Side-chain replacements in a nanobody against an alpha/beta hydrolase

The target is an alpha/beta hydrolase: MNIVYIHGLDSKLSNDKKEILQKFGNVIAPEVDYYSNANAIESLIEKLKNEEVQVIIGSSMGGFAAYYISTALQKPALLFNPALKNRSVEQIIPSVPISAPCFKQFVLGNLDDVVNPGDTLAFISKTFNEFTEFQIHLRRGLTHNIPLDVLEEEVSSFLNNAGLDY

The starting binder is a nanobody, numbered sequentially along its chain: EVQLLESGGGEVQPGGSLRLSCAASGFTFSSHGMSWYRQAPGKQREWVSEITGSGTTYYAESVKGRFTISRDNAKNTLYLQMSSLRAEDTAVYYCAKTEGDDYSESELHWGQGTLVTVKP

Folding the sequences together gives this model.
Amino acid sequence: MNIVYIHGLDSKLSNDKKEILQKFGNVIAPEVDYYSNANAIESLIEKLKNEEVQVIIGSSMGGFAAYYISTALQKPALLFNPALKNRSVEQIIPSVPISAPCFKQFVLGNLDDVVNPGDTLAFISKTFNEFTEFQIHLRRGLTHNIPLDVLEEEVSSFLNNAGLDY
Amino acid sequence: EVQLLESGGGEVQPGGSLRLSCAASGFTFSSHGMSWYRQAPGKQREWVSEITGSGTTYYAESVKGRFTISRDNAKNTLYLQMSSLRAEDTAVYYCAKTEGDDYSESELHWGQGTLVTVKP
Repeated sequence: MNIVYIHGLDSKLSNDKKEILQKFGNVIAPEVDYYSNANAIESLIEKLKNEEVQVIIGSSMGGFAAYYISTALQKPALLFNPALKNRSVEQIIPSVPISAPCFKQFVLGNLDDVVNPGDTLAFISKTFNEFTEFQIHLRRGLTHNIPLDVLEEEVSSFLNNAGLDY
Repeated sequence: EVQLLESGGGEVQPGGSLRLSCAASGFTFSSHGMSWYRQAPGKQREWVSEITGSGTTYYAESVKGRFTISRDNAKNTLYLQMSSLRAEDTAVYYCAKTEGDDYSESELHWGQGTLVTVKP
């Protein structure tokens, strides 16, 4: 299984997180410069078309990117505290027709003081339609940072919910 | 609160050895990756080595083969065994706790540092 991880602003996929993801499949973690490339989402879509991607995972700014990449590639996405309303570095959102269901699982921390979970829930409530299929996990005690045990638990749940073997 | 206390620094001759320790508290030590960084006078802090929660180790090219990172989860202690020390290894050494999320190196929790001086 090819798993894509999209990192957030000013960051990279940690080795601890990579080890967790590697329990489930092959990890593709592209490096993204959100500051120099306002078209990073479209660039990632083009790069990933040839990678036989099965799932897309992202956190924060990377969760925002993964949300749209998931729809463009028609692959399920796991989104940790995705920055869907506001971003400190804006990105051009590519126009992608929505014509089929695409599963998304959201993991939101009720204590996230970087990405307001209320804003994320409001975004979701305004954007779903007849093709929307998702789960939303608002986790008590979870902040912006995702502990390794939460990461592993949510990845396992997500793959099962998406009907994928690992 | 996260607390990190480095020790074991000192003066050493070129080719000598030192073992640094980092006592950690305020978090579940065994569940987190740990790193060593160093900062030479007038230079930016640079990454030296990392050990994941599972025990996998990583090294900067400049120290590979000379330094060994290890951990003792029962003692909540991180170690850096340094050997074949060179003048360019002179720096203040810091241990750091890695978070389980994506973040920049500037957001790491740092210790106070321990000075290693390799005499010319």

Every structure and every effect on binding described here is computed, not measured.

The first variant carries S104K in the binder's CDR3 loop. The starting design, which is the first parent, has no reliable placement on the target, so S104 has no known partners. Predicted affinity is about unchanged. The variant cannot be placed reliably either, and the parent stays.

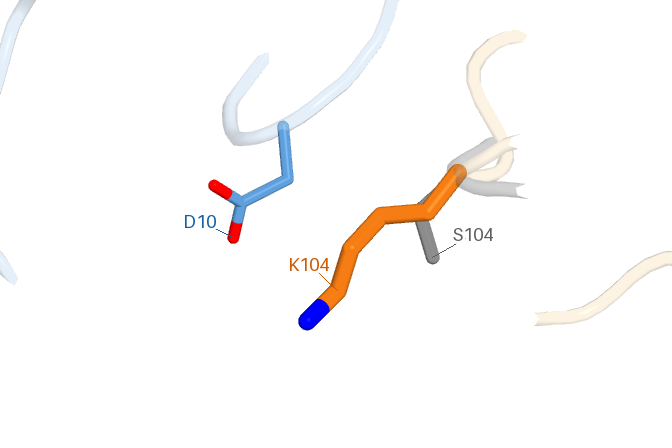
S104K is shown near target D10, with the old side chain in gray, the new one in orange and the target in blue. Dashes in these pictures mark polar contacts in a single prediction; the text follows the consensus of the predictions, so the two can differ.

E99P/G100D changes two neighboring CDR3 residues, again with no earlier contacts to go on. Predicted affinity rises sharply, and this variant becomes the parent. The binder now has a defined pose, in which D100 lies against target S14, hydrogen-bonds to its side chain and backbone, and forms a salt bridge with target K17. P99 only grazes target S14, though it may stiffen the loop. Neither replacement can be credited alone.

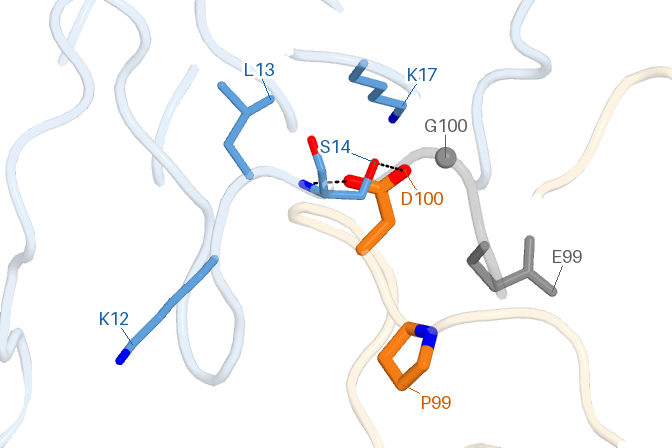
E99P/G100D is shown with target K12, L13, S14 and K17, the old binder laid onto the new pose.

T98D replaces a CDR3 threonine that has no consistent contact with the target. The variant scores below the parent and is dropped. D98 finds no steady partner either, but the pose shifts: hydrogen bonds to target S14 pass from binder D100 to D101, and binder S31 loses its backbone bond to target L148. The replacement seems to act indirectly, by rearranging the loop.

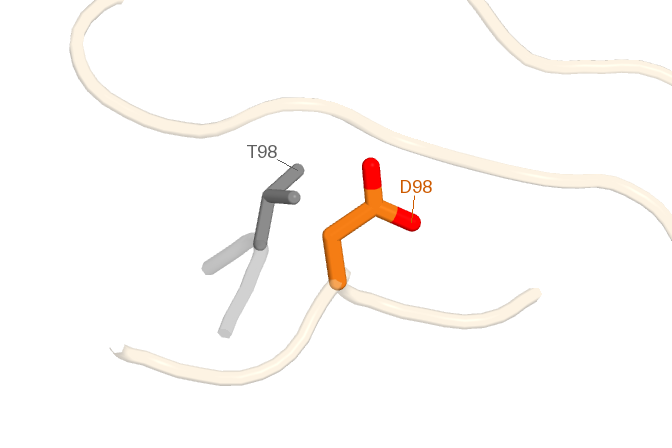
T98D is shown with no target residue close enough to draw.

G33D adds an acidic side chain in CDR1, where the glycine backbone hydrogen-bonds to target D16. Predicted affinity falls steeply, and no dependable pose remains. Aspartate probably crowds this close approach while bringing two negative charges together.

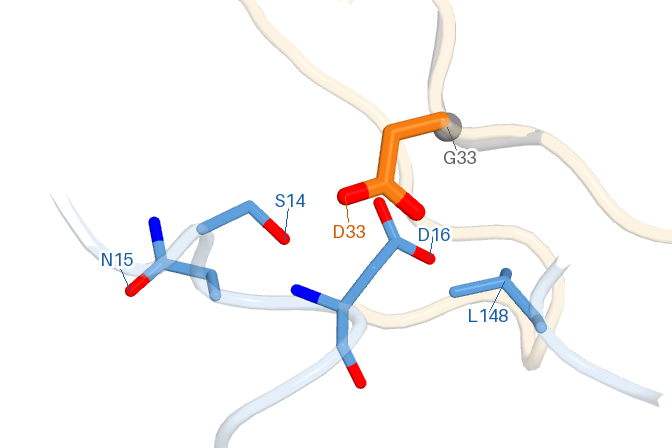
G33D is laid onto the parent's pose beside target S14, N15, D16 and L148.

In CDR2, E50L replaces a glutamate that hydrogen-bonds to target N15 and sits near the like charge of target D16. It is computed to be strongly unfavorable, and the binder loses its defined placement. The polar contact is apparently worth more than any relief from repulsion.

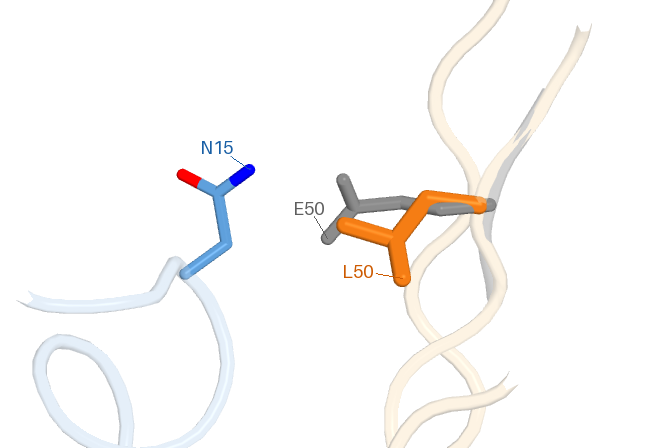
E50L is laid onto the parent's pose next to target N15.

D102W replaces a CDR3 aspartate that forms a salt bridge with target K17 and hydrogen bonds with target N145 and the backbone of I146. The variant scores far below the parent and has no clear pose. A bulky, neutral indole likely cannot stand in for a small carboxylate in this polar network.

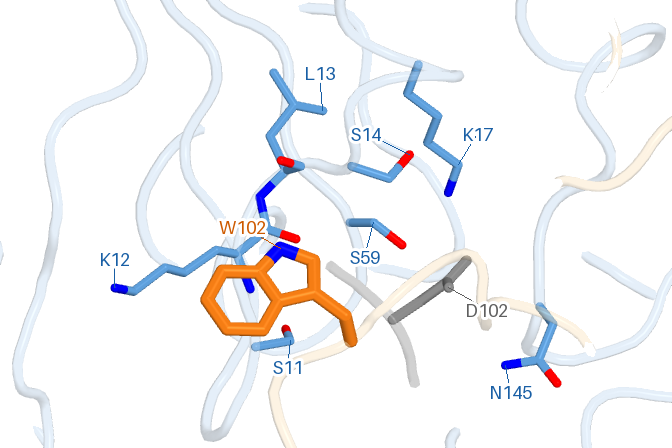
D102W is laid onto the parent's pose among target residues including K17, S59 and N145.

G53M gives a side chain to a CDR2 glycine whose backbone hydrogen-bonds to target D16. Predicted affinity rises, making this the new parent. M53 keeps that bond and rests against target L148, while binder S31 gives up its backbone bond to L148 and binder E50 is no longer close to target D16. Covering the leucine with a nonpolar side chain plausibly explains the gain.

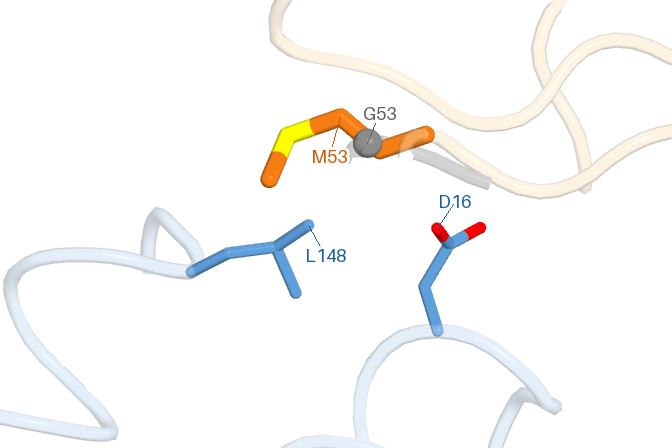
G53M is shown with target D16 and L148.

D100Y exchanges the aspartate that bonds to target S14 and pairs with target K17 for an aromatic residue. The replacement is predicted to be helpful and is carried forward. Y100 lies across target S14, D16, K17 and L148, hydrogen-bonding to D16 and, through its own backbone, to target S11. Binder D101 also trades a bond to the backbone of target K12 for one to that of G8. The ring's broad contact appears to outweigh the lost salt bridge.

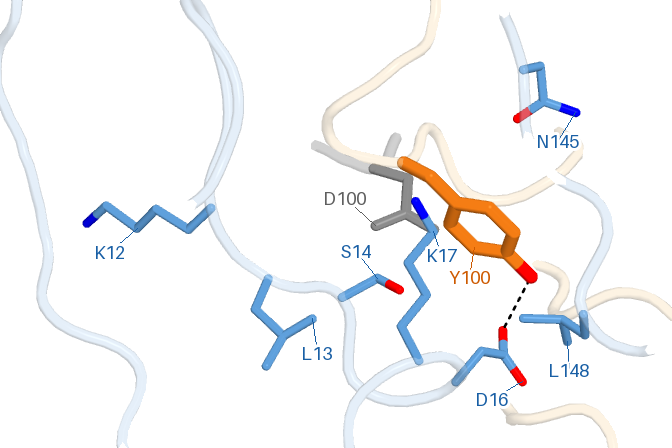
D100Y is shown among target residues including S14, D16, K17 and L148.

S31D/D101I alters two loops. In CDR1, S31 only brushes target L148. In CDR3, D101 nestles against target Y5, H7 and S11, hydrogen-bonds to Y5 and the G8 backbone, and forms a salt bridge with K17. Predicted affinity falls a long way, and the pose becomes uncertain. Losing the well-connected carboxylate is the likelier cause, but neither replacement is tested alone.

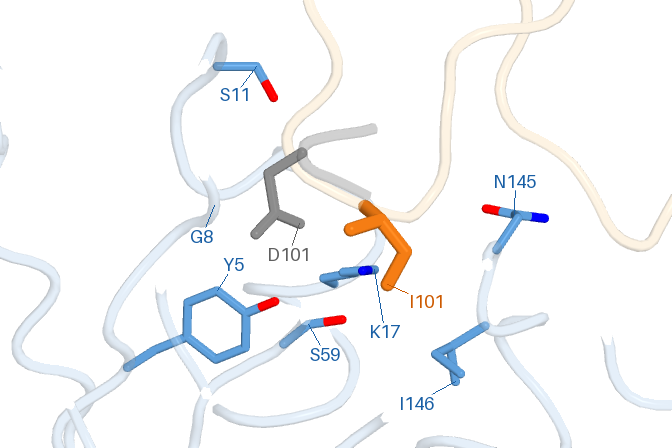
D101I is laid onto the parent's pose among target residues including Y5, G8, S11 and K17.

G33Y puts an aromatic ring on the CDR1 glycine whose backbone bonds to target D16. It is predicted to be very harmful, leaving no trustworthy pose. Since neutral tyrosine and charged aspartate both fare badly here, lack of room is a simpler explanation than charge.

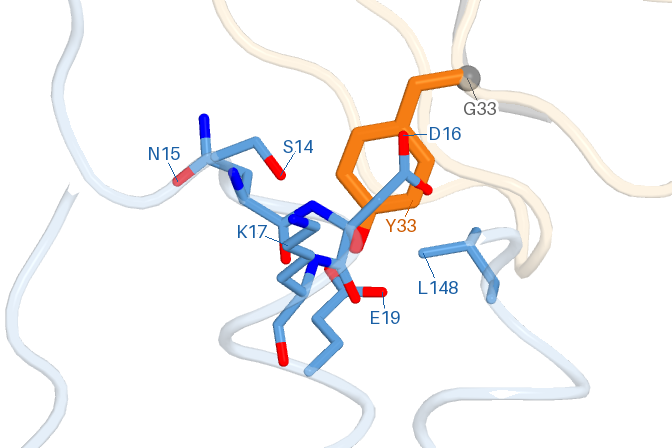
G33Y is laid onto the parent's pose near target residues including N15, D16 and E19.

Y100N substitutes a small amide for the ring that spans target S14, D16, K17 and L148. The variant scores far below the parent. N100 touches only target K17, and binder D101 loses its hold on target H7 and G8. Asparagine offers neither the surface of tyrosine nor the charge of aspartate, which may be why it serves so poorly.

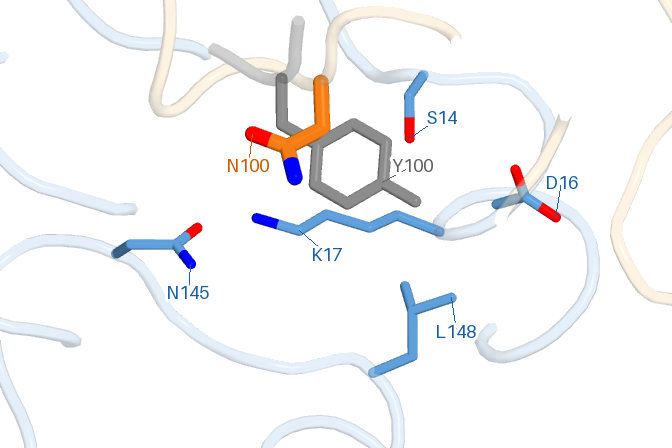
Y100N is shown with target S14, D16, K17, N145 and L148.

Y100D/Y103F returns that same tyrosine to aspartate and removes the hydroxyl from binder Y103, which leans on target N145. The pair is computed to be unfavorable and is not kept. D100 recovers its bonds to target S14 and K17, and F103 still meets N145. The result agrees with the earlier preference for tyrosine at 100, leaving the separate effect of Y103F unknown.

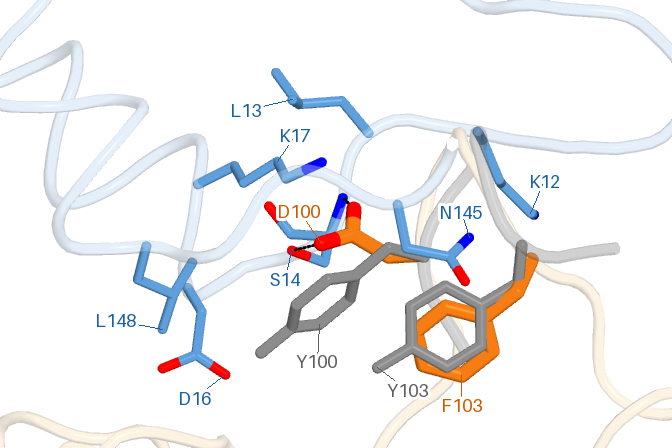
Y100D/Y103F is shown among target residues including S14, K17 and N145.

E107G removes a CDR3 side chain that makes only glancing contact with target H144 and N145. Predicted affinity falls sharply. G107 has no lasting partner, and although binder Y103 gains contact with target H144, binder Y100 loses target S14 and binder D101 loses target H7 and G8. The glutamate's own contacts do not explain so large an effect; glycine may loosen the loop.

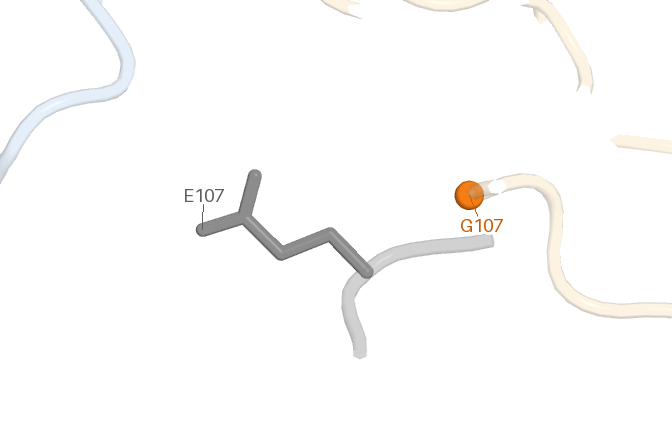
E107G is shown with the old binder laid onto the new pose and no target residue near enough to draw.

Y58P replaces a CDR2 tyrosine that lies against target N15. It is computed to be highly unfavorable. P58 hardly reaches N15, and proline, which lacks a backbone amide hydrogen, may also distort this stretch of the binder.

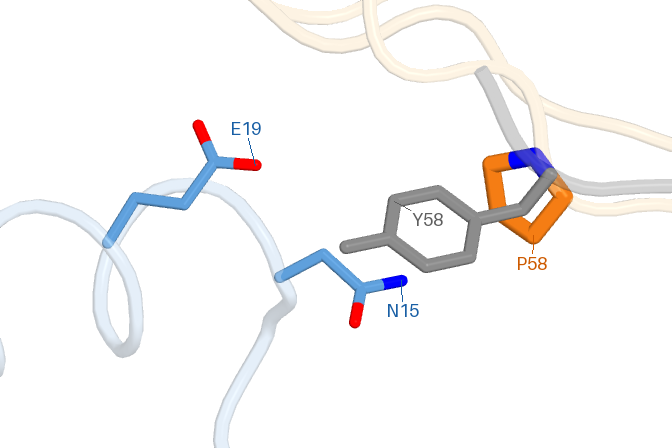
Y58P is shown with target N15 and E19.

M53F swaps a flexible chain for a ring at the position that touches target L148 and bonds through its backbone to target D16. The variant scores above the parent and takes its place. F53 retains the backbone bond and contacts target D16, E19, I20 and L148, while binder T52 comes away from D16. The flat ring probably covers the patch between the target's helices more fully than methionine does.

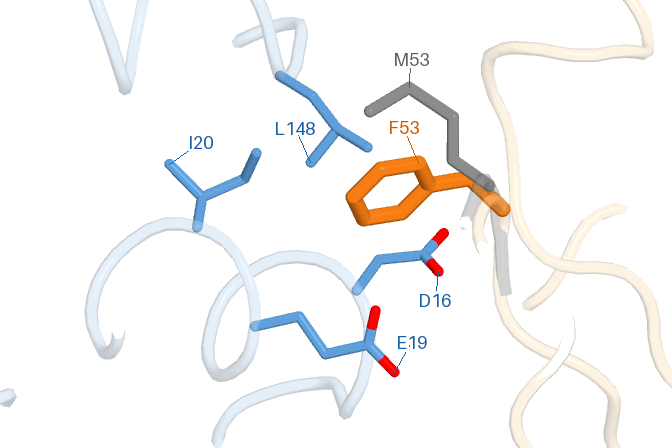
M53F is shown with target D16, E19, I20 and L148.

S54L replaces the adjacent serine, which hydrogen-bonds to target E19. The replacement is predicted to be strongly harmful. L54 touches E19 without bonding to it, and binder F53 loses its own contact there. Setting a nonpolar group against a carboxylate while removing its hydrogen-bond donor is likely costly.

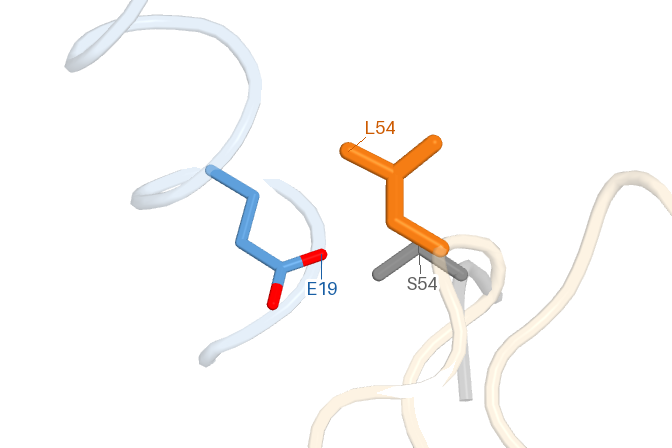
S54L is shown beside target E19.

F53W enlarges the ring that sits on target D16, E19, I20 and L148. Predicted affinity falls steeply, so phenylalanine stays. W53 keeps those contacts, reaches target K23 and adds a hydrogen bond to the D16 backbone. However, binder Y100 loses target S14, and binder D101 loses target H7 and G8. The larger ring seems to gain local contact at the expense of how CDR3 is seated.

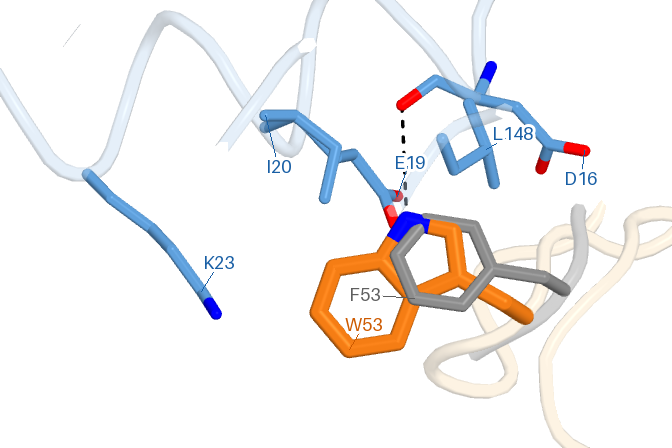
F53W is shown with target D16, E19, I20, K23 and L148.

The best design overall carries G53F/E99P/G100Y, scores far above the start and has a confidently predicted interface: EVQLLESGGGEVQPGGSLRLSCAASGFTFSSHGMSWYRQAPGKQREWVSEITFSGTTYYAESVKGRFTISRDNAKNTLYLQMSSLRAEDTAVYYCAKTPYDDYSESELHWGQGTLVTVKP

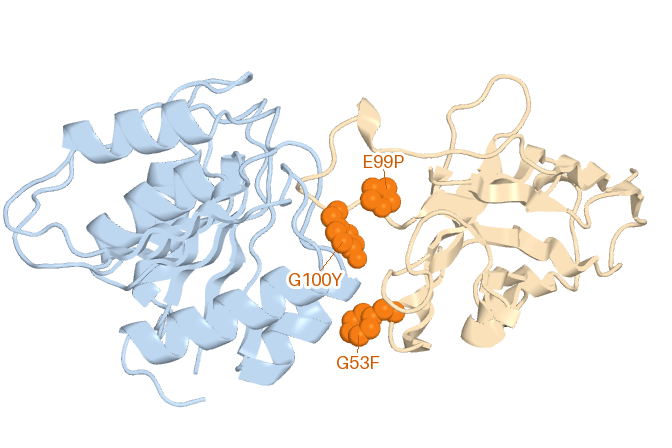
The final complex is shown with the target in pale blue, the binder in pale orange and the side chains that differ from the start as orange spheres.

Against this target, the predictions favor two aromatic residues set within a polar network. Binder position 53 does best with phenylalanine, which covers target I20 and L148; methionine appears to cover less, and tryptophan seems too large. Position 100 does best with tyrosine, which also reaches target L148 and hydrogen-bonds to target D16. Proline at 99 accompanies it, though its own contribution is untested.

Around these rings, the favored binder keeps D101 and D102, whose small acidic side chains pair with target K17 and bond to the nearby backbone. It meets target E19 with the hydroxyls of T52, S54 and T56, and target N15 with E50 and Y58. Binder Y103 rests on target N145, and G33 lets the backbone approach target D16.

The predictions argue against adding bulk at binder position 33, trading the polar partners for hydrophobic residues, or placing aspartate at 98, proline at 58 or glycine at 107. Extra contact at one position appears to help only if CDR3 stays seated on the target.